Student: What is the target?

Tutor: A DUF4333 domain-containing protein from Actinomycetes, possibly just one domain of it. The site combines a helix, loops and strands, with hydrophobic side chains bordered by aspartates.

Student: Here is the target sequence: MSADSLEDQLADALEKDVGQRPDKVECSGDLEGEVGAEQRCSLTAGPDELGVDVTVTEVDGTDVDFDYVVDQMP

And the starting nanobody, our first working design: QVQLQESGGGLVQAGGSLRLSCAASGTTLRFFAVGWYRQAPGKEREFVAAIYANGNTDYADSVKGRFTISRDNAKNTVYLQMNSLKPEDTAVYYCAVSRLSRSGPGEPEYWGQGTQVTVSS

Predicted complex (target, then binder):
């Protein structure tokens, strides 16, 4: 999964889970299509910048599912 | 640095009400789960209530219908409204913050210093 695609999908997931979309999501690189693959991203929402750790939880053909954890650090 | 400050504790007679506040600095609370816990002397710390980033709430059975947790993101503060207080509610009350994940909140990562609530007969 490309970094741009991950950024969009992470923003969509945060909007669904939190009820508001971040202003920006930036990821450090691509997310490999392999269970357990990790990527570091950041989100911006108004004056706040928070870090996000992404982990692949399931791969179904070309579909990659992931979990995320929002923390204090970008 | 994340800091949590509880306030609003005190002495109250049974049947009374108190509102606890948990104000945060060093982070915004709107992306995190925030919970209230309490510890009475000689007992383990126990869960009281939580409010999640999406607005859902959860309560311990012992406080359902009497306590209400709420969040004011503009003030970066979480509240616990405690009604119909009983002597067994006497404890130090702590707020705590958990990281947001899709599988639910993790264990609390940041804790406040606590505020004493004492309910007399």
């Amino acid at each position: 999964m490309s970094a741009d695609s991950l950024e969009d999908q992470l923003a969509d997931a945060l909007e669904k889970d939190v009820g508001q979309r971040p202003d920006k999501v930036e990821c450090s690189g691509d997310l490999e299509g392999e269970v357990g693959a990790e990527q570091r991203c950041s989100l911006t929402a108004g004056p706040d910048e928070l870090g996000v750790d992404v982990t692949v939880t399931e791969v179904d053909g070309t579909d990659v599912d992931f979990d995320y954890v929002v923390d204090q650090m970008p | 640095q994340v800091q949590l400050q509880e306030s609003g504790g005190g002495l109250v007679q049974a049947g009374g009400s108190l509102r606890l506040s948990c104000a945060a600095s060093g982070t915004t609370l709107r992306f995190f789960a925030v919970g209230w816990y309490r510890q009475a002397p000689g007992k383990e710390r126990e869960f009281v209530a939580a409010i999640y980033a999406n607005g859902n709430t959860d309560y311990a059975d012992s406080v359902k219908g009497r306590f209400t947790i709420s969040r004011d993101n503009a003030k970066n503060t979480v509240y616990l409204q405690m009604n119909s207080l009983k002597p067994e509610d006497t404890a130090v009350y702590y707020c705590a913050v958990s990281r947001l994940s899709r599988s639910g909140p993790g264990e609390p990562e940041y804790w406040g210093q606590g505020t004493q609530v004492t309910v007399s007969s």

How do they meet?

Tutor: Numbering sequentially along each chain, the binder's CDR1 lies against target Val18, Leu43, Ala45 and Leu50, while CDR3 follows the target strand from Asp67 to Asp71. All structures and binding effects here are computed and would need testing at the bench.

Student: What does L100F/R102Y do in CDR3?

Tutor: Predicted affinity falls. Binder Leu100 touched target Tyr68 and Val70, and Arg102 met Asp67 and Tyr68. With both aromatic replacements, no reliable pose emerges, so neither can be singled out.

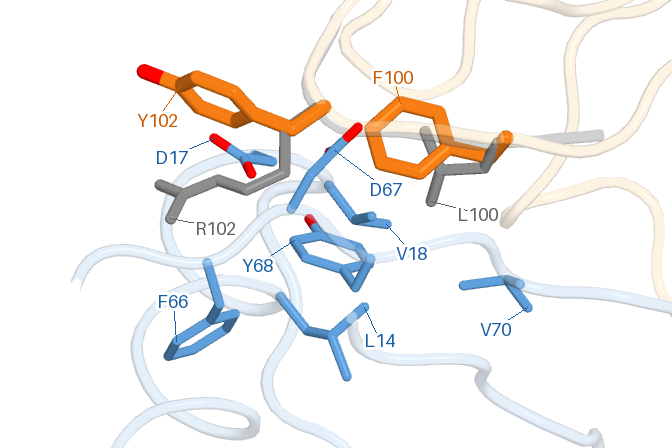
L100F/R102Y near target Asp67, Tyr68 and Val70, with old side chains gray, new ones orange and target residues blue. In every panel, a dashed line is a polar contact in that particular model; the discussion ignores those that don't recur across predictions.

Student: And R99Q/R102T/Y110F, also in CDR3?

Tutor: Predicted affinity holds about level, so the working design stays. Binder Gln99 keeps target Val69 but loses Asp71, Thr102 adds a backbone hydrogen bond with Tyr68, and Phe110 reaches Gln72, which binder Gly26 releases. Gains and losses may cancel.

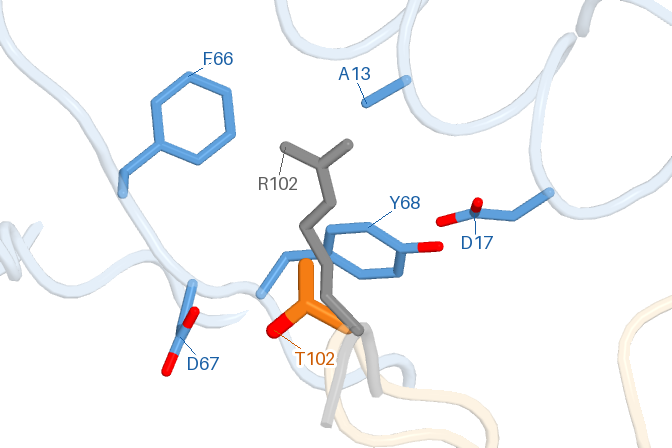
R102T beside target Asp67 and Tyr68.

Student: What about R30D/F31L in CDR1?

Tutor: Predicted affinity falls, and the pose becomes uncertain. Binder Arg30 formed a salt bridge with target Asp48, which aspartate could repel. Leucine may also fill less of Phe31's hydrophobic patch on the target, around Val18 and Leu43.

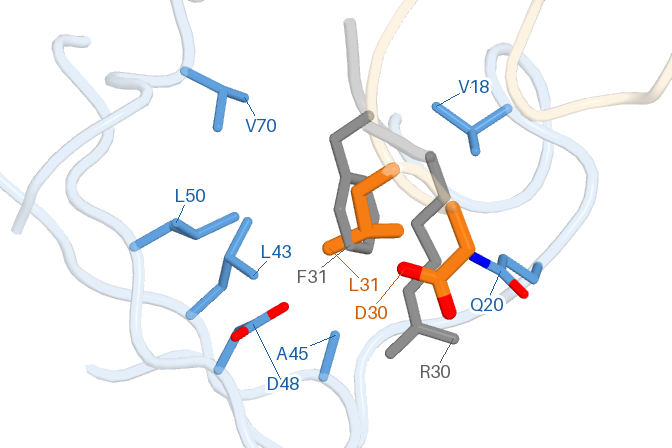
R30D/F31L near target Val18, Leu43 and Asp48.

Student: Suppose the pair is R30D/R102F?

Tutor: Again predicted affinity falls, with no dependable pose. The binder loses arginines beside target Asp48 and Asp67, plausibly a poor trade on an acidic surface.

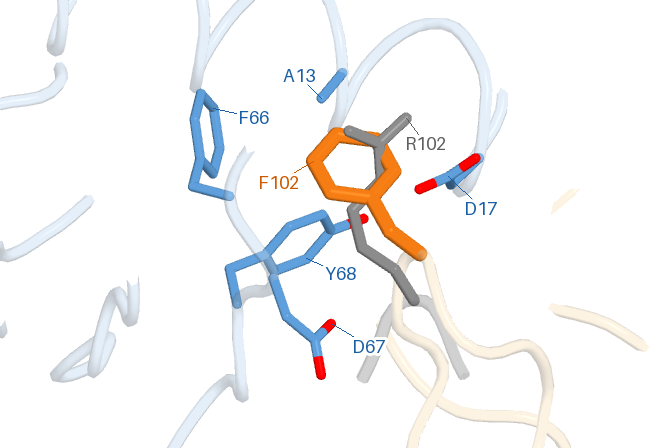
R102F near target Asp67 and Tyr68.

Student: How does L100W/E109D fare in CDR3?

Tutor: Predicted affinity rises sharply, making this the working design. Binder Trp100 touches target Asp17 on the helix, whereas leucine met Tyr68 and Val70. Binder Phe31 gains target Leu14 and Arg30 gains Val18, though several strand and loop contacts go. Position 109 makes no steady contact either way, so the larger ring is the likelier cause, but it isn't isolated.

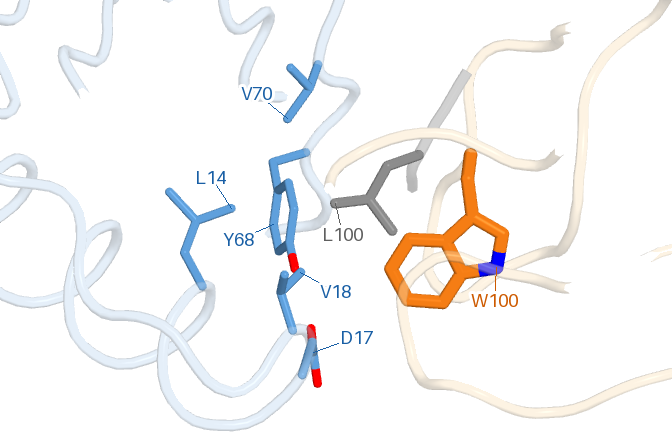
L100W among target Asp17, Val18 and Tyr68.

Student: What happens with A53I/R102K, in CDR2 and CDR3?

Tutor: Predicted affinity falls steeply, and no trustworthy pose remains. Binder Ala53 grazed target Asp17 and Val18, where isoleucine might crowd the helix. Arg102 had a salt bridge to target Asp17; lysine keeps the charge but offers different hydrogen-bond geometry.

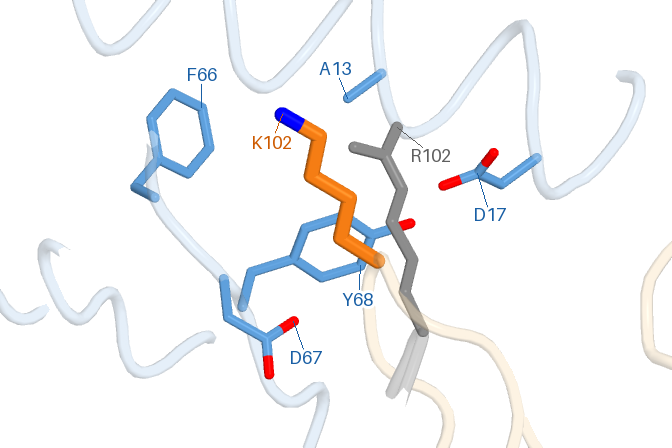
R102K near target Asp17 and Asp67.

Student: And T28N/G106Y, in CDR1 and CDR3?

Tutor: Predicted affinity rises, and both replacements join the working design. Binder Asn28 adds a hydrogen bond to target Asp48, which threonine only touched. Tyr106 rests against target Val69, where glycine made no steady contact. Either could help.

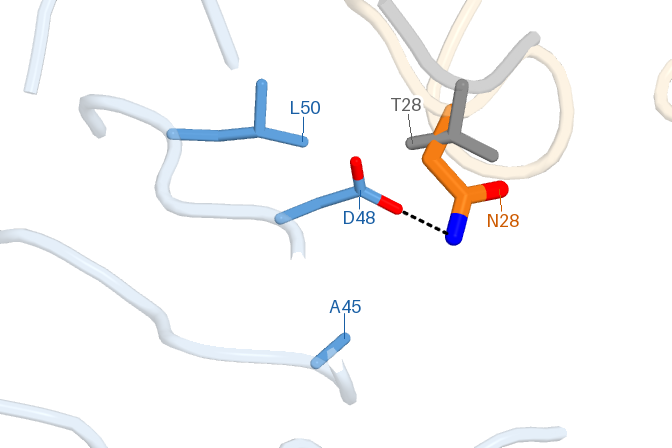
T28N beside target Asp48.

Student: What comes of F32Y/W100Y/Y106S across those loops?

Tutor: A large fall in predicted affinity, without a reliable pose. Binder Phe32 lay against target Leu50 and Val70, where a hydroxyl may be unwelcome. The smaller replacements at 100 and 106 could also sacrifice contact with target Asp17 and Val69.

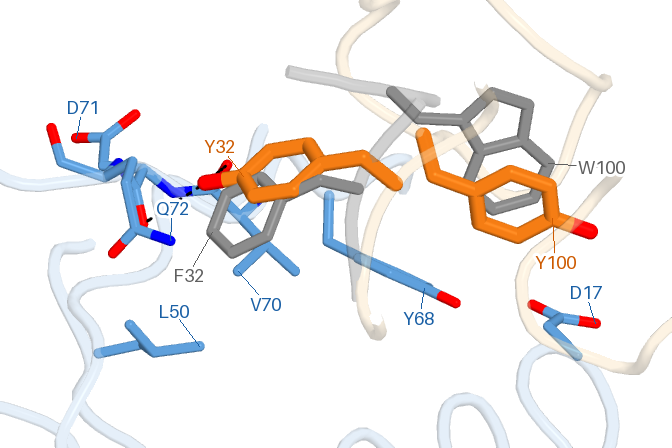
F32Y and W100Y near target Asp17, Leu50 and Val70.

Student: How about T27I/S101L, in CDR1 and CDR3?

Tutor: Predicted affinity falls a long way, and the placement is uncertain. Binder Thr27 hydrogen-bonded to target Gln72, and isoleucine has no hydroxyl to offer. Ser101 skimmed the target strand at Asp67 to Val69, perhaps with little room for leucine.

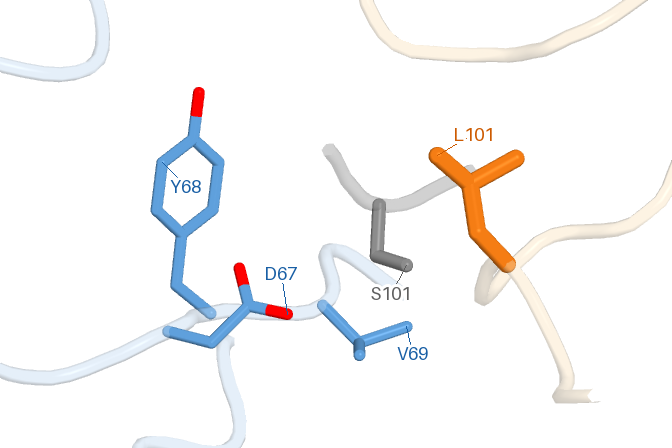
S101L laid onto the earlier design's pose, near target Asp67, Tyr68 and Val69.

Student: And F31L/S103N in the same loops?

Tutor: Predicted affinity falls heavily, with no settled pose. Binder Phe31 spanned a hydrophobic patch including target Leu14, Val18 and Leu43, while Ser103 hydrogen-bonded to Asp67. Both variants carrying Leu31 lose ground, which hints that the ring matters, though each has another replacement.

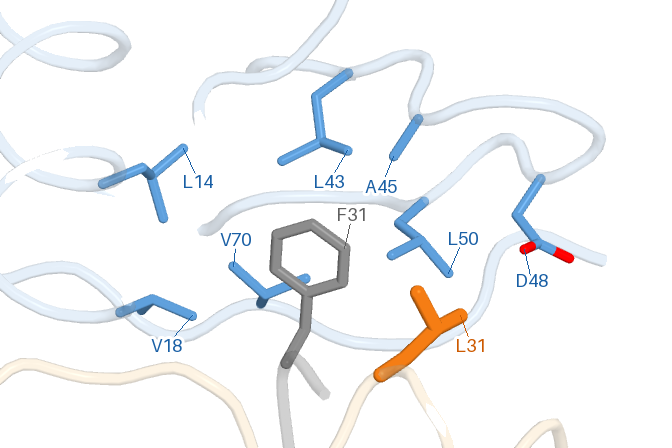
F31L among target Leu14, Val18 and Leu43.

Student: What does R99L/W100G do in CDR3?

Tutor: It brings a steep fall in predicted affinity and leaves the pose unresolved. Binder Arg99 lay along target Val69 and Asp71, and Trp100 touched Asp17. Leucine removes a charge suited to aspartate; glycine removes the ring and may loosen the loop.

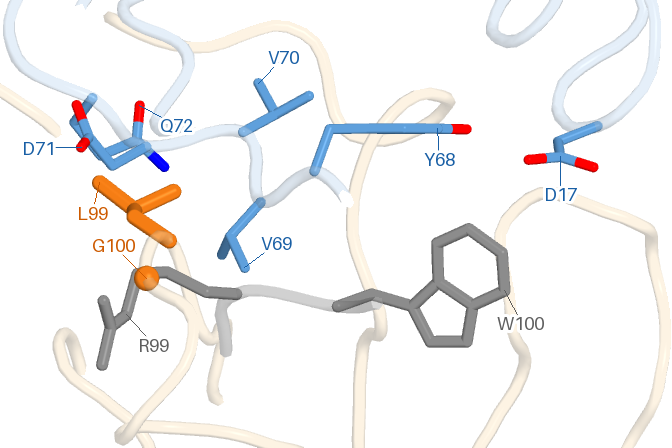
R99L/W100G laid onto the earlier design's pose, near target Asp17, Val69 and Asp71.

Student: What of N28F/S103A/Y106L, in CDR1 and CDR3?

Tutor: Predicted affinity falls markedly. Binder Phe28 and Ala103 lose the hydrogen bonds to target Asp48 and Asp67, while Leu106 still touches Val69. Trp100 leaves target Asp17 and gains a backbone bond with Val70. Leaving those carboxylates without their partners may outweigh such gains.

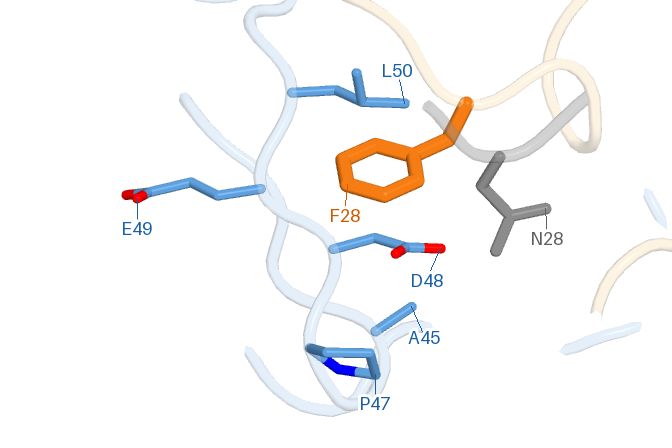
N28F beside target Ala45 and Asp48.

Student: And N28T/R30A/F32L, all in CDR1?

Tutor: Predicted affinity rises, and this becomes the working design. Restored binder Thr28 hydrogen-bonds to target Asp48 and touches Ala45. Ala30 gives up arginine's bond to target Gln20, while Leu32 keeps phenylalanine's partners. Binder Phe31 trades target Leu50 and Val70 for Gln20 and Pro22, and Trp100 trades Asp17 for Val18. Smaller neighbors may let the rings settle better, but no single replacement earns the credit.

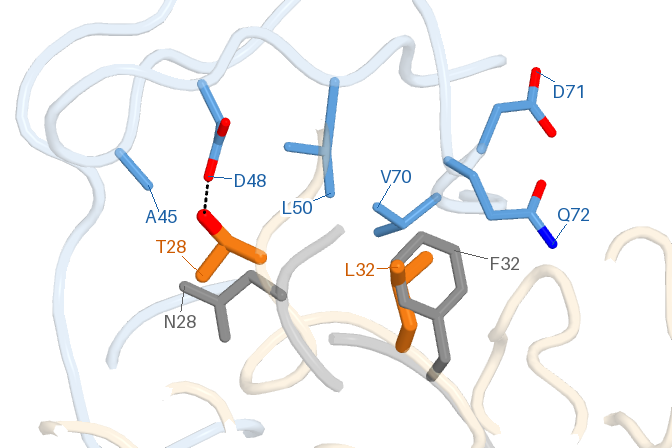
N28T and F32L near target Asp48, Leu50 and Val70.

Student: How does L32Q/S101I do, in CDR1 and CDR3?

Tutor: Predicted affinity falls sharply, and no convincing pose appears. Glutamine puts a polar group where binder Leu32 met target Leu50 and Val70. Isoleucine adds bulk where Ser101 already touched target Val69. Either may spoil the fit.

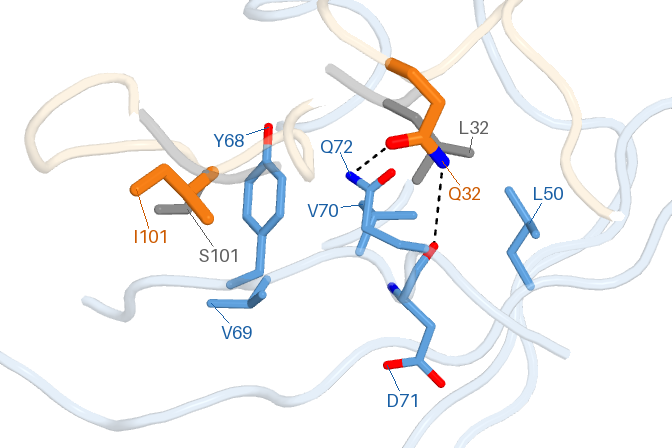
L32Q/S101I near target Leu50, Val69 and Val70.

Student: What about R99V/R102D in CDR3?

Tutor: The fall in predicted affinity is large, and the pose is unclear. Binder Arg99 formed a salt bridge with target Asp71, and Arg102 with Asp17 and Asp67. Valine cannot pair that way, and aspartate would probably be repelled.

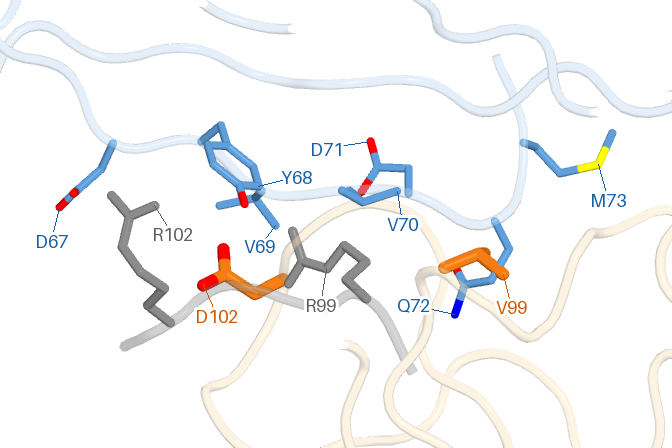
R99V/R102D laid onto the earlier design's pose, near target Asp67, Val69 and Asp71.

Student: And N54H/R99N, in CDR2 and CDR3?

Tutor: Predicted affinity falls substantially. Binder position 54 only brushes the target helix either way. Asn99 still touches target Val69 and Asp71 but loses Val70 and the salt bridge. That loss is the likelier explanation, although an earlier design tolerated Gln99 alongside other replacements.

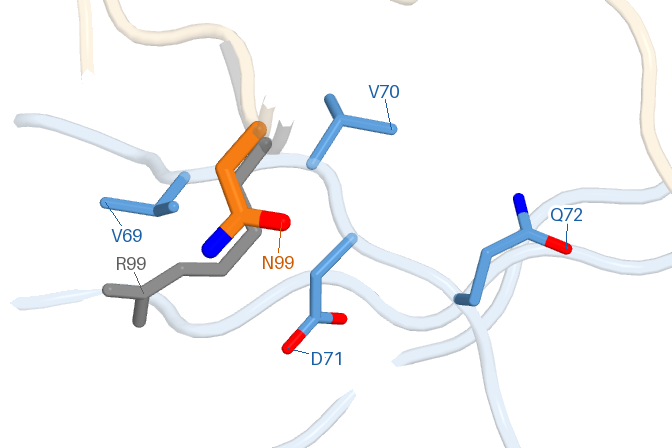
R99N beside target Val69, Val70 and Asp71.

Student: What follows from F31G/R102K, in CDR1 and CDR3?

Tutor: Predicted affinity falls far, with no credible pose. Glycine strips away the binder ring that covered target Val18, Pro22 and Leu43, probably leaving a gap. Lysine may not reproduce Arg102's pairing with target Asp17 and Asp67, but it is never tried alone.

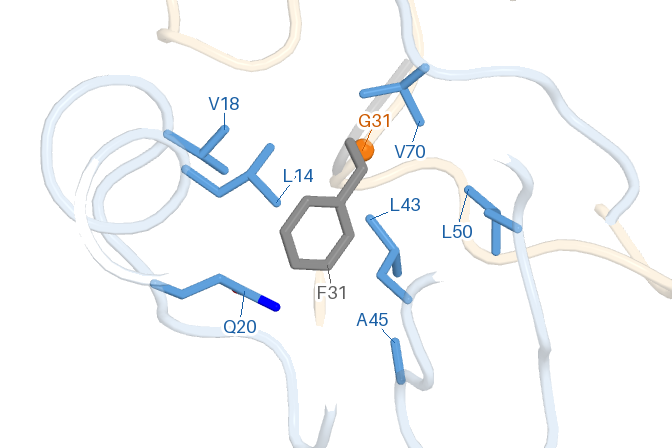
F31G laid onto the earlier design's pose, near target Val18, Leu43 and Ala45.

Student: And F31M/V97S in those loops?

Tutor: Predicted affinity falls. Binder Met31 keeps target Val18, Gln20 and Leu43 but loses Pro22 and Ala45, suggesting that a flexible chain covers the patch less well. Ser97 swaps valine's packing against target Gln72 for another hydrogen bond. Binder Asp109 also comes close to target Asp71, a possible repulsion.

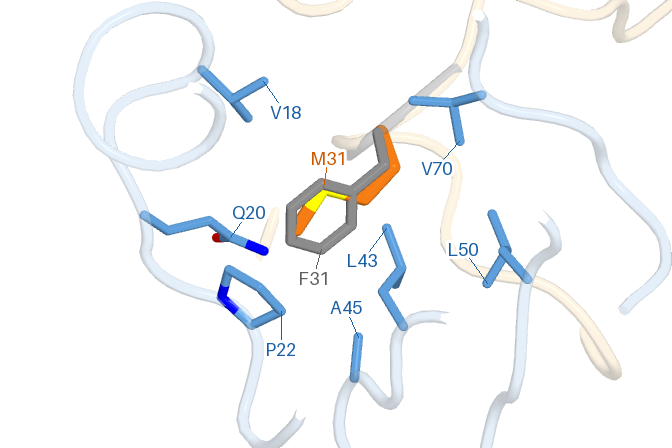
F31M among target Val18, Pro22, Leu43 and Ala45.

Student: Which design is best overall?

Tutor: The one carrying R30A/F32L/L100W/G106Y/E109D, with Thr28 restored. Its predicted affinity is far above the start's, and its modelled interface is confident.

Its sequence is: QVQLQESGGGLVQAGGSLRLSCAASGTTLAFLAVGWYRQAPGKEREFVAAIYANGNTDYADSVKGRFTISRDNAKNTVYLQMNSLKPEDTAVYYCAVSRWSRSGPYEPDYWGQGTQVTVSS

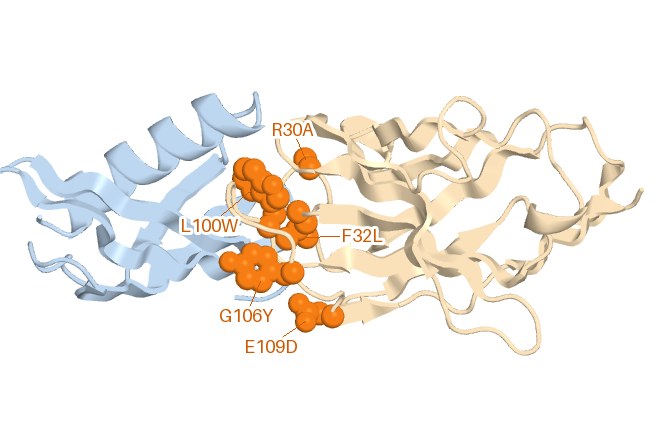
The final complex, with the target pale blue, the binder pale orange and side chains that differ from the start as orange spheres.

Student: So what does this target want from a binder?

Tutor: The predictions favor a hydrophobic center with polar edges, though the replacements always came in groups. The center is binder Phe31 over target Val18, Pro22 and Leu43, Leu32 against Leu50 and Val70, and Trp100 against Val18 and Tyr68, with a backbone bond to Val70. Binder Tyr106 adds cover for target Val69.

At the edges, they favor binder arginines at 99 and 102 facing target Asp71, Asp17 and Asp67, a small hydrogen-bonding side chain at 28 for Asp48, and Thr27 for Gln72. Position 30 can be alanine. They argue against aspartate at binder 30 or 102, added polarity at 32, bulk at 101, and giving up the rings of Phe31 and Trp100.